# Side-chain requirements for a nanobody against a halobacterial GNAT acetyltransferase

The site on this GNAT family acetyltransferase from Halobacteria poses a mixed chemical problem. Aromatic and aliphatic side chains, mostly on helices, lie among acidic and basic ones, so a binder must cover nonpolar surface without stranding charges away from water.

Target sequence: MSETPDGVEVRPYEPGDAAAFWELKRGFELGIGEGTGGDDKLTTYEAKLTDDYRERYLSWVERCASDDPGCVVVAEAVSGGGDGDGGVESDGDDGDDDRGDDATLVGYAFALPEEMTFIWDAAVLNELFLDADYRGTGVADELMEAVLDHARSQELPLDRIVLDVDEANDRARAFYDRYGFDHWGELVARDL

Starting nanobody (VHH): QVQLVETGGGSVQAGDSLTLSCAASERNPGTVGMGWYRQVPGKEREPVAALRVDSGSTNYADSVEGRFTISRDNAKNTMYLRMSSLKPEDTAVYYCAALIDFGSIGYELYWGQGTQVTVSS

Co-folded model of the target and the binder:
Amino acid sequence: MSETPDGVEVRPYEPGDAAAFWELKRGFELGIGEGTGGDDKLTTYEAKLTDDYRERYLSWVERCASDDPGCVVVAEAVSGGGDGDGGVESDGDDGDDDRGDDATLVGYAFALPEEMTFIWDAAVLNELFLDADYRGTGVADELMEAVLDHARSQELPLDRIVLDVDEANDRARAFYDRYGFDHWGELVARDL
Amino acid sequence: QVQLVETGGGSVQAGDSLTLSCAASERNPGTVGMGWYRQVPGKEREPVAALRVDSGSTNYADSVEGRFTISRDNAKNTMYLRMSSLKPEDTAVYYCAALIDFGSIGYELYWGQGTQVTVSS
């Protein structure tokens, strides 16, 4: 069991993570927008992050995590031993949204569940995101290693993993280059 | 959305051949690939064969490789599974599936209702 510096743990997604996971997803989407253009592109990405989209995306995440446990992992920042009373939910059994008590998610990795990868003929790293404050701390490496370990456990005809990264996302491309990802294919398009 | 309809199932004897068809109700440009899966009552559904739309490359479960062939007729929007040298252990409900990329919303597997294949010894 690996722990990263600064008390961060990488673990499978759980249904209680939905709200925090959504904020990471928003960061993933908005970071892409910032990396590819000016305010018009950022505004376009923000506009697609509707309540309806949130519900559909989170439902999809939960179906994937249920179908193939471990295909969605999160990085959780946990406090040291100074947290409140251990295990005592004293008089605070009322639903509490106290941010001081809740675990904070700082990143995630999302591989497609095994049933979908059979058609791809590859494991698929669908998304990976880390809060900027945690870059260079080893957390991204732990997320990637968890994804790679999970992909190795899938019944894959070929031992490979693929991803799709925006050509303009230099930061993500540099990270994936370090893990040996290289150009494999491309989509081409034309106007109708 | 996409509706998938399987046909061609039935009862045969070991060693026989069958061809299953899977017709899609519409062409979806987000379709990444299509496949056949099968389920024996009381067991988990398992992959059988798959085909990528972009490359045409195929993938087979070890238990059927060399005996089954997946193919596609793009003009008819129909996928086929030619099953030869059938064995009693091939008895199952066979499902057609399509993997569709909805962009930022995610990926979804769409399933047909299944067709029974029964192989008697």

All structures and outcomes here come from computation, and none is measured. Numbering runs sequentially along each chain and follows no antibody scheme. Every mutation is in the binder, and each mutant is made from and compared with the best design so far, called the parent.

At the start, the binder's framework and CDR2 lie against target Glu115 and the stretch from Phe118 to Asp121. Its CDR3 reaches across target Met116, Ile119 and Trp120 toward Tyr53, Trp60 and Arg63.

## 1. Ser104Gly

Ser104 in CDR3 rests against target Tyr53 and hydrogen-bonds to it through the backbone. With Ser104Gly, the binder may well bind more avidly, according to the prediction, and the mutation is kept. Gly104 only grazes Tyr53, but binder Phe102 now meets target Trp60 and binder Ile105 meets target Tyr57. Glycine's backbone freedom probably lets these nonpolar neighbours settle against the aromatic rings.

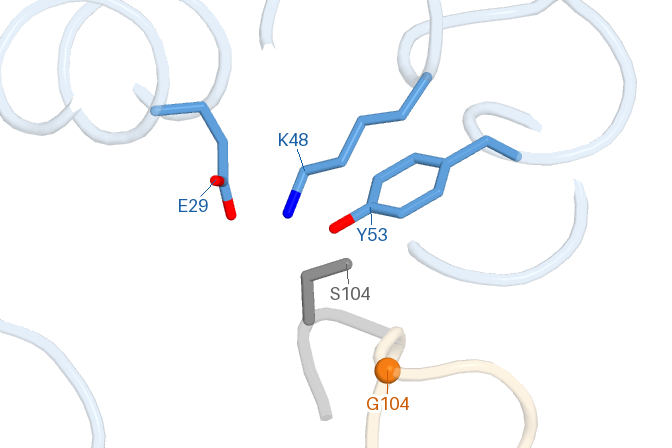
Ser104Gly near target Glu29, Lys48 and Tyr53, with the old side chain in gray, the new residue in orange and target residues in blue. Throughout, dashed lines are the polar contacts of just the one model drawn; the text follows the consensus of the predictions, so the two can differ.

## 2. Glu108Gln

Glu108 in CDR3 forms a salt bridge with target Arg63. For the Glu108Gln mutant, predicted binding improves, and this becomes the parent. Gln108 still engages Arg63, now through a hydrogen bond. A neutral amide may preserve the polar partnership while costing less to remove from water than a carboxylate.

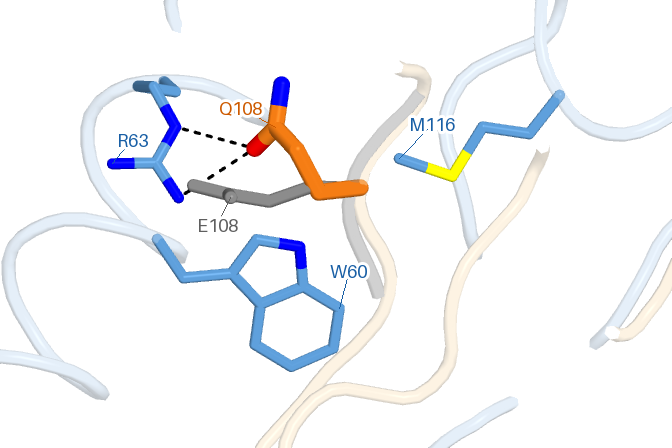
Glu108Gln beside target Trp60, Arg63 and Met116.

## 3. Thr31Arg

Thr31 in CDR1 has no consistent contact with the target. Where Thr31Arg is made, computed affinity slips, so the parent stands. Arg31 lies against target Leu187 and forms a salt bridge with target Asp164, but the pose shifts. Binder Val32 leaves target Trp120, binder Asn59 leaves target Asp121, and binder Asp101 comes close to the like-charged Asp164. In this parent, these costs apparently outweigh the new ion pair.

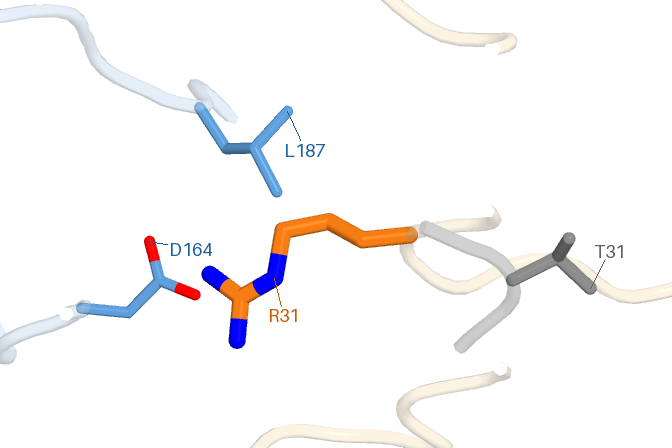
Thr31Arg with target Asp164 and Leu187, the old binder overlaid on the new pose.

## 4. Leu109Gly

Leu109 in CDR3 leans on target Glu115 and Met116. The Leu109Gly mutant is predicted to perform much like the parent and is not adopted. The pose shifts, and the backbones of binder Gly109, Gly103 and Ile105 hydrogen-bond to target Arg63, Tyr45 and Lys25, respectively. Binder Leu99 replaces Phe102 against target Trp60, while Ile105 leaves target Tyr53 and Arg56. The loop seems to exchange one set of contacts for another of similar value.

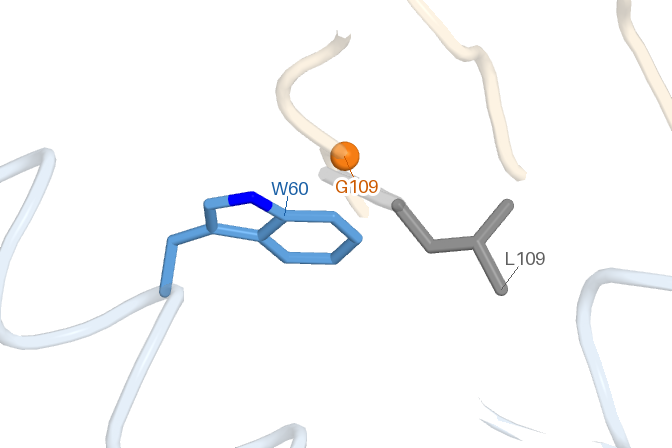
Leu109Gly and target Trp60, the old binder overlaid on the new pose.

## 5. Tyr107Trp and Leu109Met

Tyr107 in CDR3 contacts target Trp60, Leu112, Met116 and Trp120, with a backbone hydrogen bond to Trp60. Leu109 adjoins target Glu115 and Met116. Here Tyr107Trp with Leu109Met lowers predicted binding sharply, and both are discarded.

In a shifted pose, Trp107 keeps target Trp120 and reaches Val124, Asn126 and Asp164, but gives up its other partners. Met109 touches target Met116 and Ile119, and binder Asp101 approaches target Asp164. The larger ring may not fit where tyrosine sits, although neither mutation is tested alone.

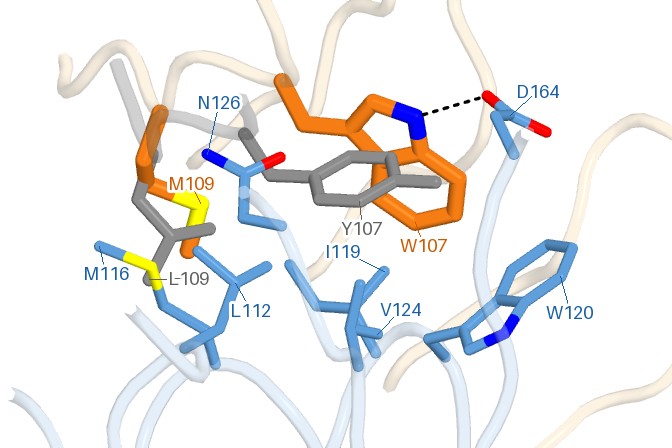
Tyr107Trp and Leu109Met among target Met116, Ile119, Trp120, Asn126 and Asp164, the old binder overlaid on the new pose.

## 6. Phe102Val and Leu109Lys

In CDR3, Phe102 rests on target Trp60 and Leu109 on target Glu115 and Met116. The prediction for Phe102Val with Leu109Lys is a large regression from the parent, which is retained. No reliable binding geometry emerges, so there are no new contacts to interpret. A lost aromatic contact or a charge placed beside Met116 could be responsible.

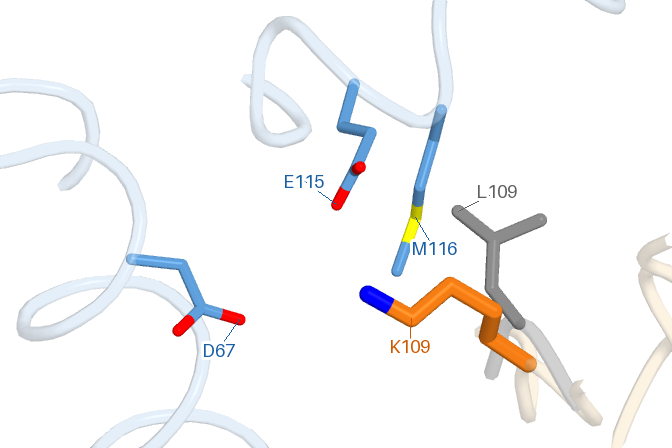
Leu109Lys near target Asp67, Glu115 and Met116, the mutant overlaid on the parent's pose.

## 7. Gly106Ile and Gln108Arg

In CDR3, Gly106 brushes target Trp60 and Gln108 hydrogen-bonds to target Arg63. With Gly106Ile and Gln108Arg, the binder is expected to bind far less avidly, and neither is kept. The model cannot place it with confidence. Isoleucine may crowd the loop, and arginine would face the positive charge of Arg63, but the effects cannot be separated.

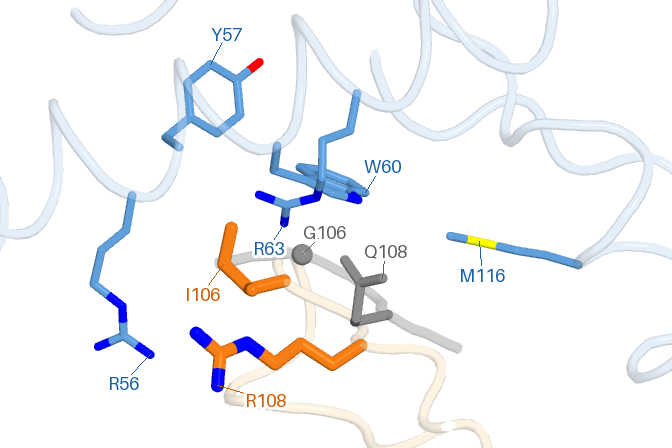
Gly106Ile and Gln108Arg near target Arg56, Tyr57, Trp60 and Arg63, the mutant overlaid on the parent's pose.

## 8. Val32Leu and Gly104Val

Val32 in CDR1 touches target Trp120, and Gly104 in CDR3 skims target Tyr53. For the mutant with Val32Leu and Gly104Val, predicted binding deteriorates severely, leaving the parent in place. Its pose is uncertain. A branched side chain at 104 could undo the flexibility gained in mutant 1, though extra bulk at 32 may also contribute.

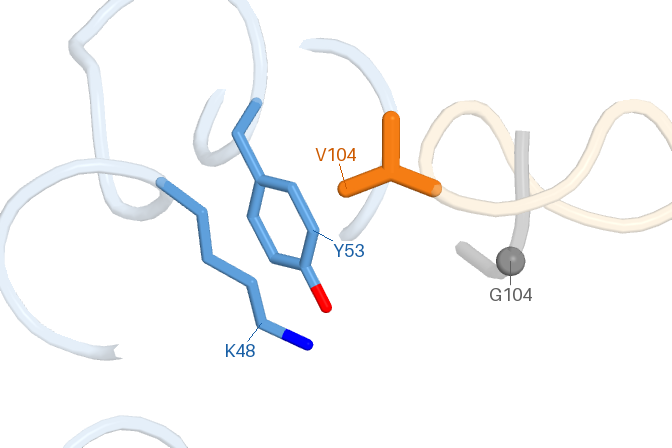
Gly104Val near target Lys48 and Tyr53, the mutant overlaid on the parent's pose.

## 9. Arg52Phe and Leu99Ile

Arg52 in CDR2 lies along target Ile119 and Trp120, and Leu99 in CDR3 nestles against both of these and Met116. Where Arg52Phe and Leu99Ile are made, modelled affinity falls steeply, and the pair is dropped. Phe52 retains only Trp120, while Ile99 retains only Met116 and Ile119. The binder's contacts from Tyr37 to target Glu115, Phe102 to Trp60 and Ile105 to Tyr57 also loosen. Poorer coverage of the nonpolar patch is a plausible cause.

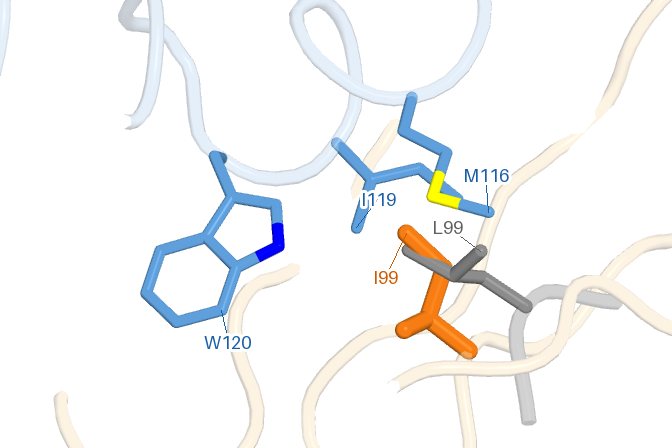
Leu99Ile against target Met116, Ile119 and Trp120.

## 10. Leu99Ile

This mutant changes only Leu99, the CDR3 residue that spans target Met116, Ile119 and Trp120. In the prediction, Leu99Ile underperforms the parent by a wide margin and is set aside. Ile99 again misses Trp120, binder Tyr37 loses its packing with target Glu115, and binder Phe102 leaves target Trp60. A backbone hydrogen bond from binder Gly104 to target Tyr53 does not compensate.

Leu99Ile is thus sufficient for a large loss without Arg52Phe. Because the two isomers are similarly hydrophobic, shape is the likely issue: isoleucine branches closer to the backbone.

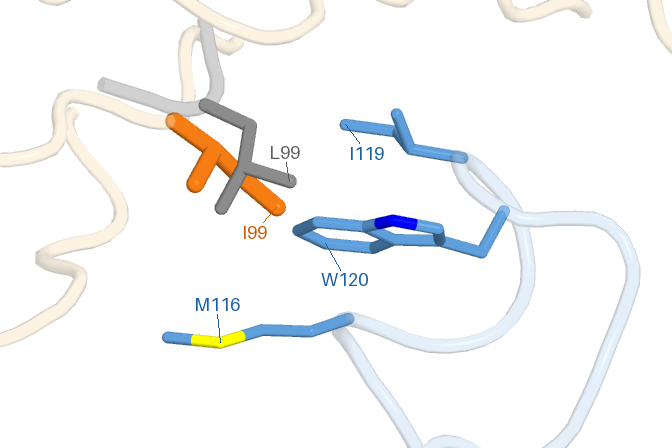
The single mutation Leu99Ile with target Met116, Ile119 and Trp120.

## 11. Leu99Tyr and Gln108Trp

Leu99 covers target Met116, Ile119 and Trp120, and Gln108 pairs with target Arg63. Here Leu99Tyr with Gln108Trp greatly lowers computed binding, so the parent continues. No dependable pose is found. Tyrosine may be too large for the space leucine fills, and tryptophan lacks the amide oxygen suited to Arg63. Either could account for the result.

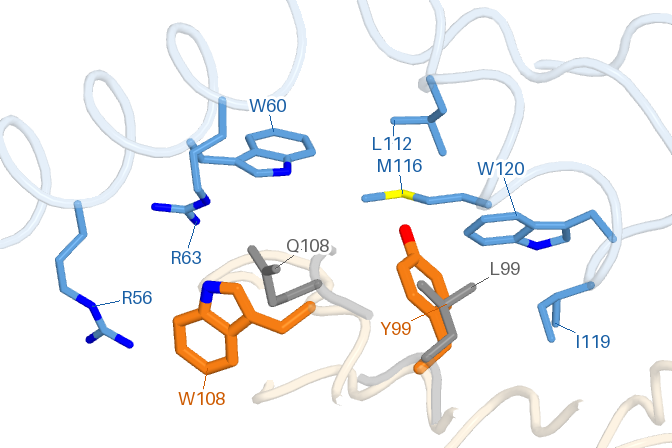
Leu99Tyr and Gln108Trp among target Trp60, Arg63, Met116, Ile119 and Trp120, the mutant overlaid on the parent's pose.

## 12. Arg52Phe and Gln108Val

Arg52 flanks target Ile119 and Trp120, while Gln108 hydrogen-bonds to target Arg63. Arg52Phe with Gln108Val is predicted to be a major step back from the parent and goes no further. The complex is too uncertain to yield contacts. Both mutations strip polar groups from the interface, but their individual costs are unknown.

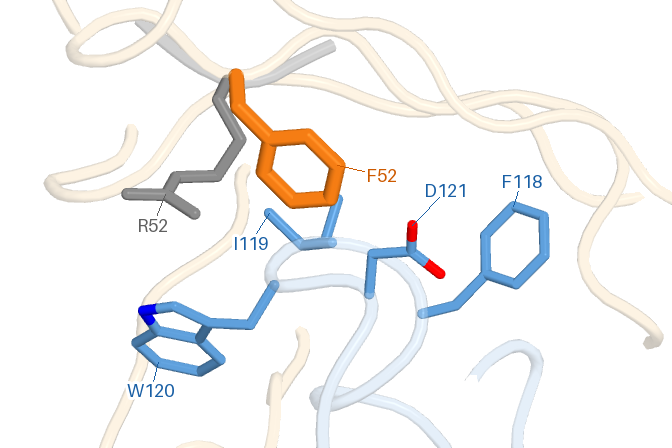
Arg52Phe beside target Phe118, Ile119, Trp120 and Asp121, the mutant overlaid on the parent's pose.

## 13. Thr31Arg and Leu109Gly

Thr31 in CDR1 has no steady partner, and Leu109 in CDR3 sits against target Glu115 and Met116. With Thr31Arg and Leu109Gly together, the model suggests more avid binding, and both enter the new parent.

The pose shifts, with Arg31 touching target Leu187 and forming a salt bridge with Asp164. Gly109 lightly meets target Trp60 and Arg63, binder Leu99 takes over Trp60 from Phe102, and the backbone of binder Ile105 bonds to target Lys25. As in mutant 3, binder Val32 leaves target Trp120 and binder Asp101 nears Asp164. Separately, Thr31Arg is unfavorable and Leu109Gly neutral, so the gain belongs to the combination. Removing the leucine may let CDR3 adapt to the pose that the arginine favors.

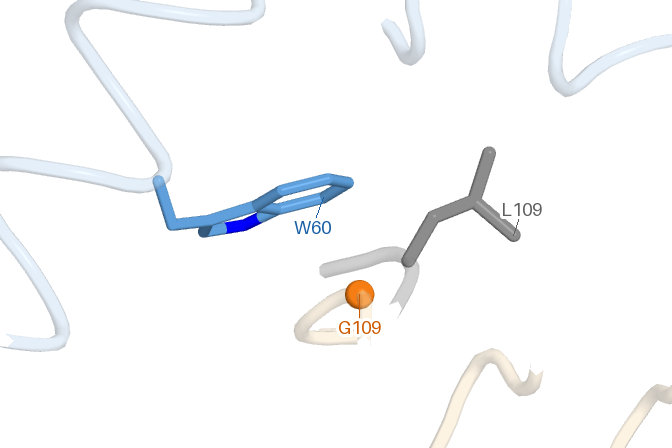
Leu109Gly and target Trp60 in the double mutant, the old binder overlaid on the new pose.

## 14. Gly104Asp and Gly106Pro

In the current parent's CDR3, Gly104 skims target Phe28 and Ile32, and Gly106 skims target Asn126 and Glu127. For the mutant with Gly104Asp and Gly106Pro, predicted binding deteriorates greatly, and both glycines stay.

Asp104 forms a salt bridge with target Lys48, and Pro106 presses against target Phe28, Asn126 and Glu127. However, binder Arg31 loses target Asp164 and Leu187, and binder Ile105 loses its bond to target Lys25. A stiffer loop may gain local contacts at the expense of these others.

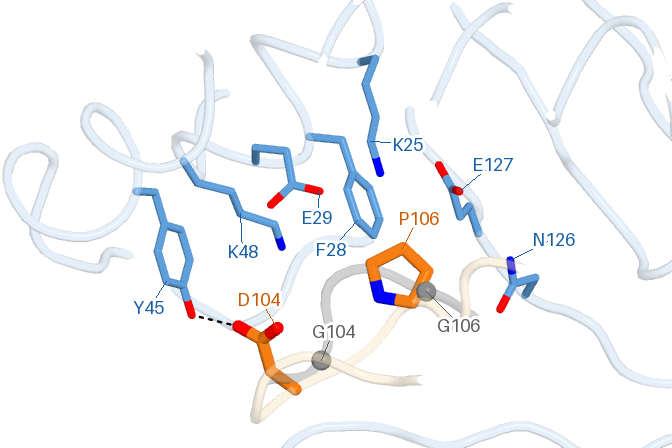
Gly104Asp and Gly106Pro among target Lys25, Phe28, Lys48, Asn126 and Glu127.

## 15. Asp54Tyr

Asp54 in CDR2 touches target Leu187. Where Asp54Tyr is made, expected affinity declines, and the aspartate is retained. Tyr54 lies against target Trp120 instead, while binder Arg52 gives up packing there and forms a salt bridge with target Asp121. The new ring seems to displace a useful neighbour.

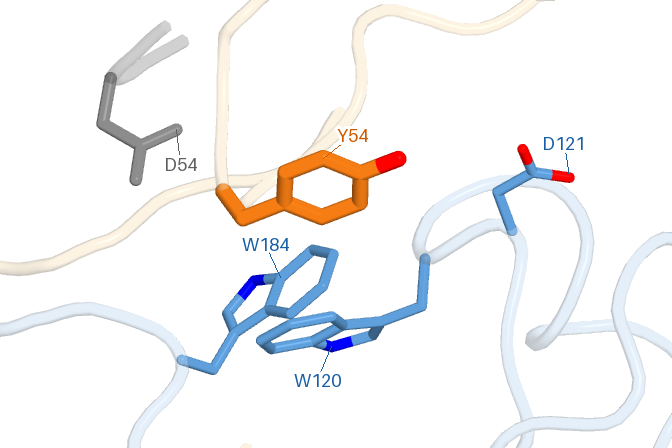
Asp54Tyr near target Trp120, Asp121 and Trp184, the old binder overlaid on the new pose.

## 16. Gly106Leu

Gly106 in CDR3 makes only glancing contact with target Asn126 and Glu127. The Gly106Leu mutant is predicted to fall far short of the parent and is not adopted. No trustworthy pose results. This single mutation suggests that position 106 needs glycine's small size or backbone freedom, consistent with the isoleucine and proline double mutants.

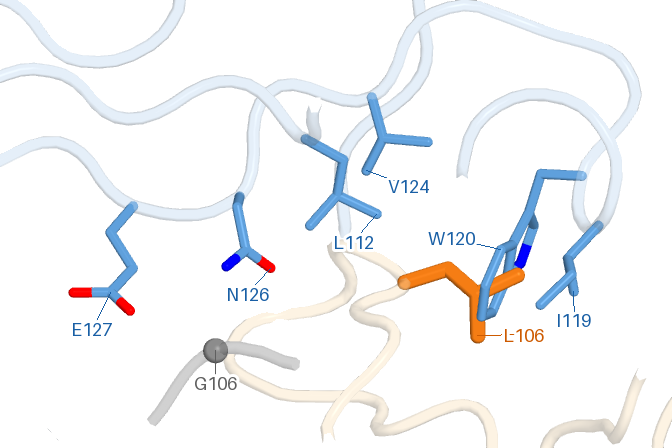
Gly106Leu near target Leu112, Trp120, Val124, Asn126 and Glu127, the mutant overlaid on the parent's pose.

## The resulting design and what the target favors

The best design is mutant 13, which carries Thr31Arg, Ser104Gly, Glu108Gln and Leu109Gly. Its interface is modelled with confidence, and it is predicted to bind far better than the starting nanobody.

Final sequence: QVQLVETGGGSVQAGDSLTLSCAASERNPGRVGMGWYRQVPGKEREPVAALRVDSGSTNYADSVEGRFTISRDNAKNTMYLRMSSLKPEDTAVYYCAALIDFGGIGYQGYWGQGTQVTVSS

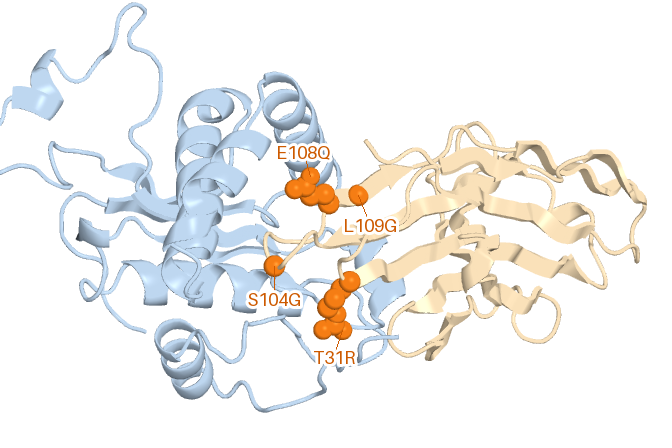
The whole final complex, with the target in pale blue, the binder in pale orange and side chains that differ from the start as orange spheres.

The predictions favor a closely fitted nonpolar core, with binder Leu99 against target Trp60, Leu112, Met116, Ile119 and Trp120. Binder Arg52 and Tyr107 also cover Trp120, though their replacements are tested only in pairs. Binder Tyr37, Arg45 and Trp111 engage target Glu115, and binder Pro47, Ala50 and Asn59 surround target Phe118, but none of these is varied.

Around that core, the predictions favor glycine at binder positions 104 and 106. They also prefer neutral glutamine to glutamate at 108, which in the final pose hydrogen-bonds to target Tyr53 and lies against Tyr57 and Trp60. Arginine at 31, paired with target Asp164, helps when accompanied by glycine at 109 but not by leucine.

They disfavor isoleucine at 99, tyrosine at 54 and leucine at 106, and every mutant that replaces Gly104 or Gly106 fares poorly. An added salt bridge or aromatic ring is best avoided if it costs contacts elsewhere in the interface.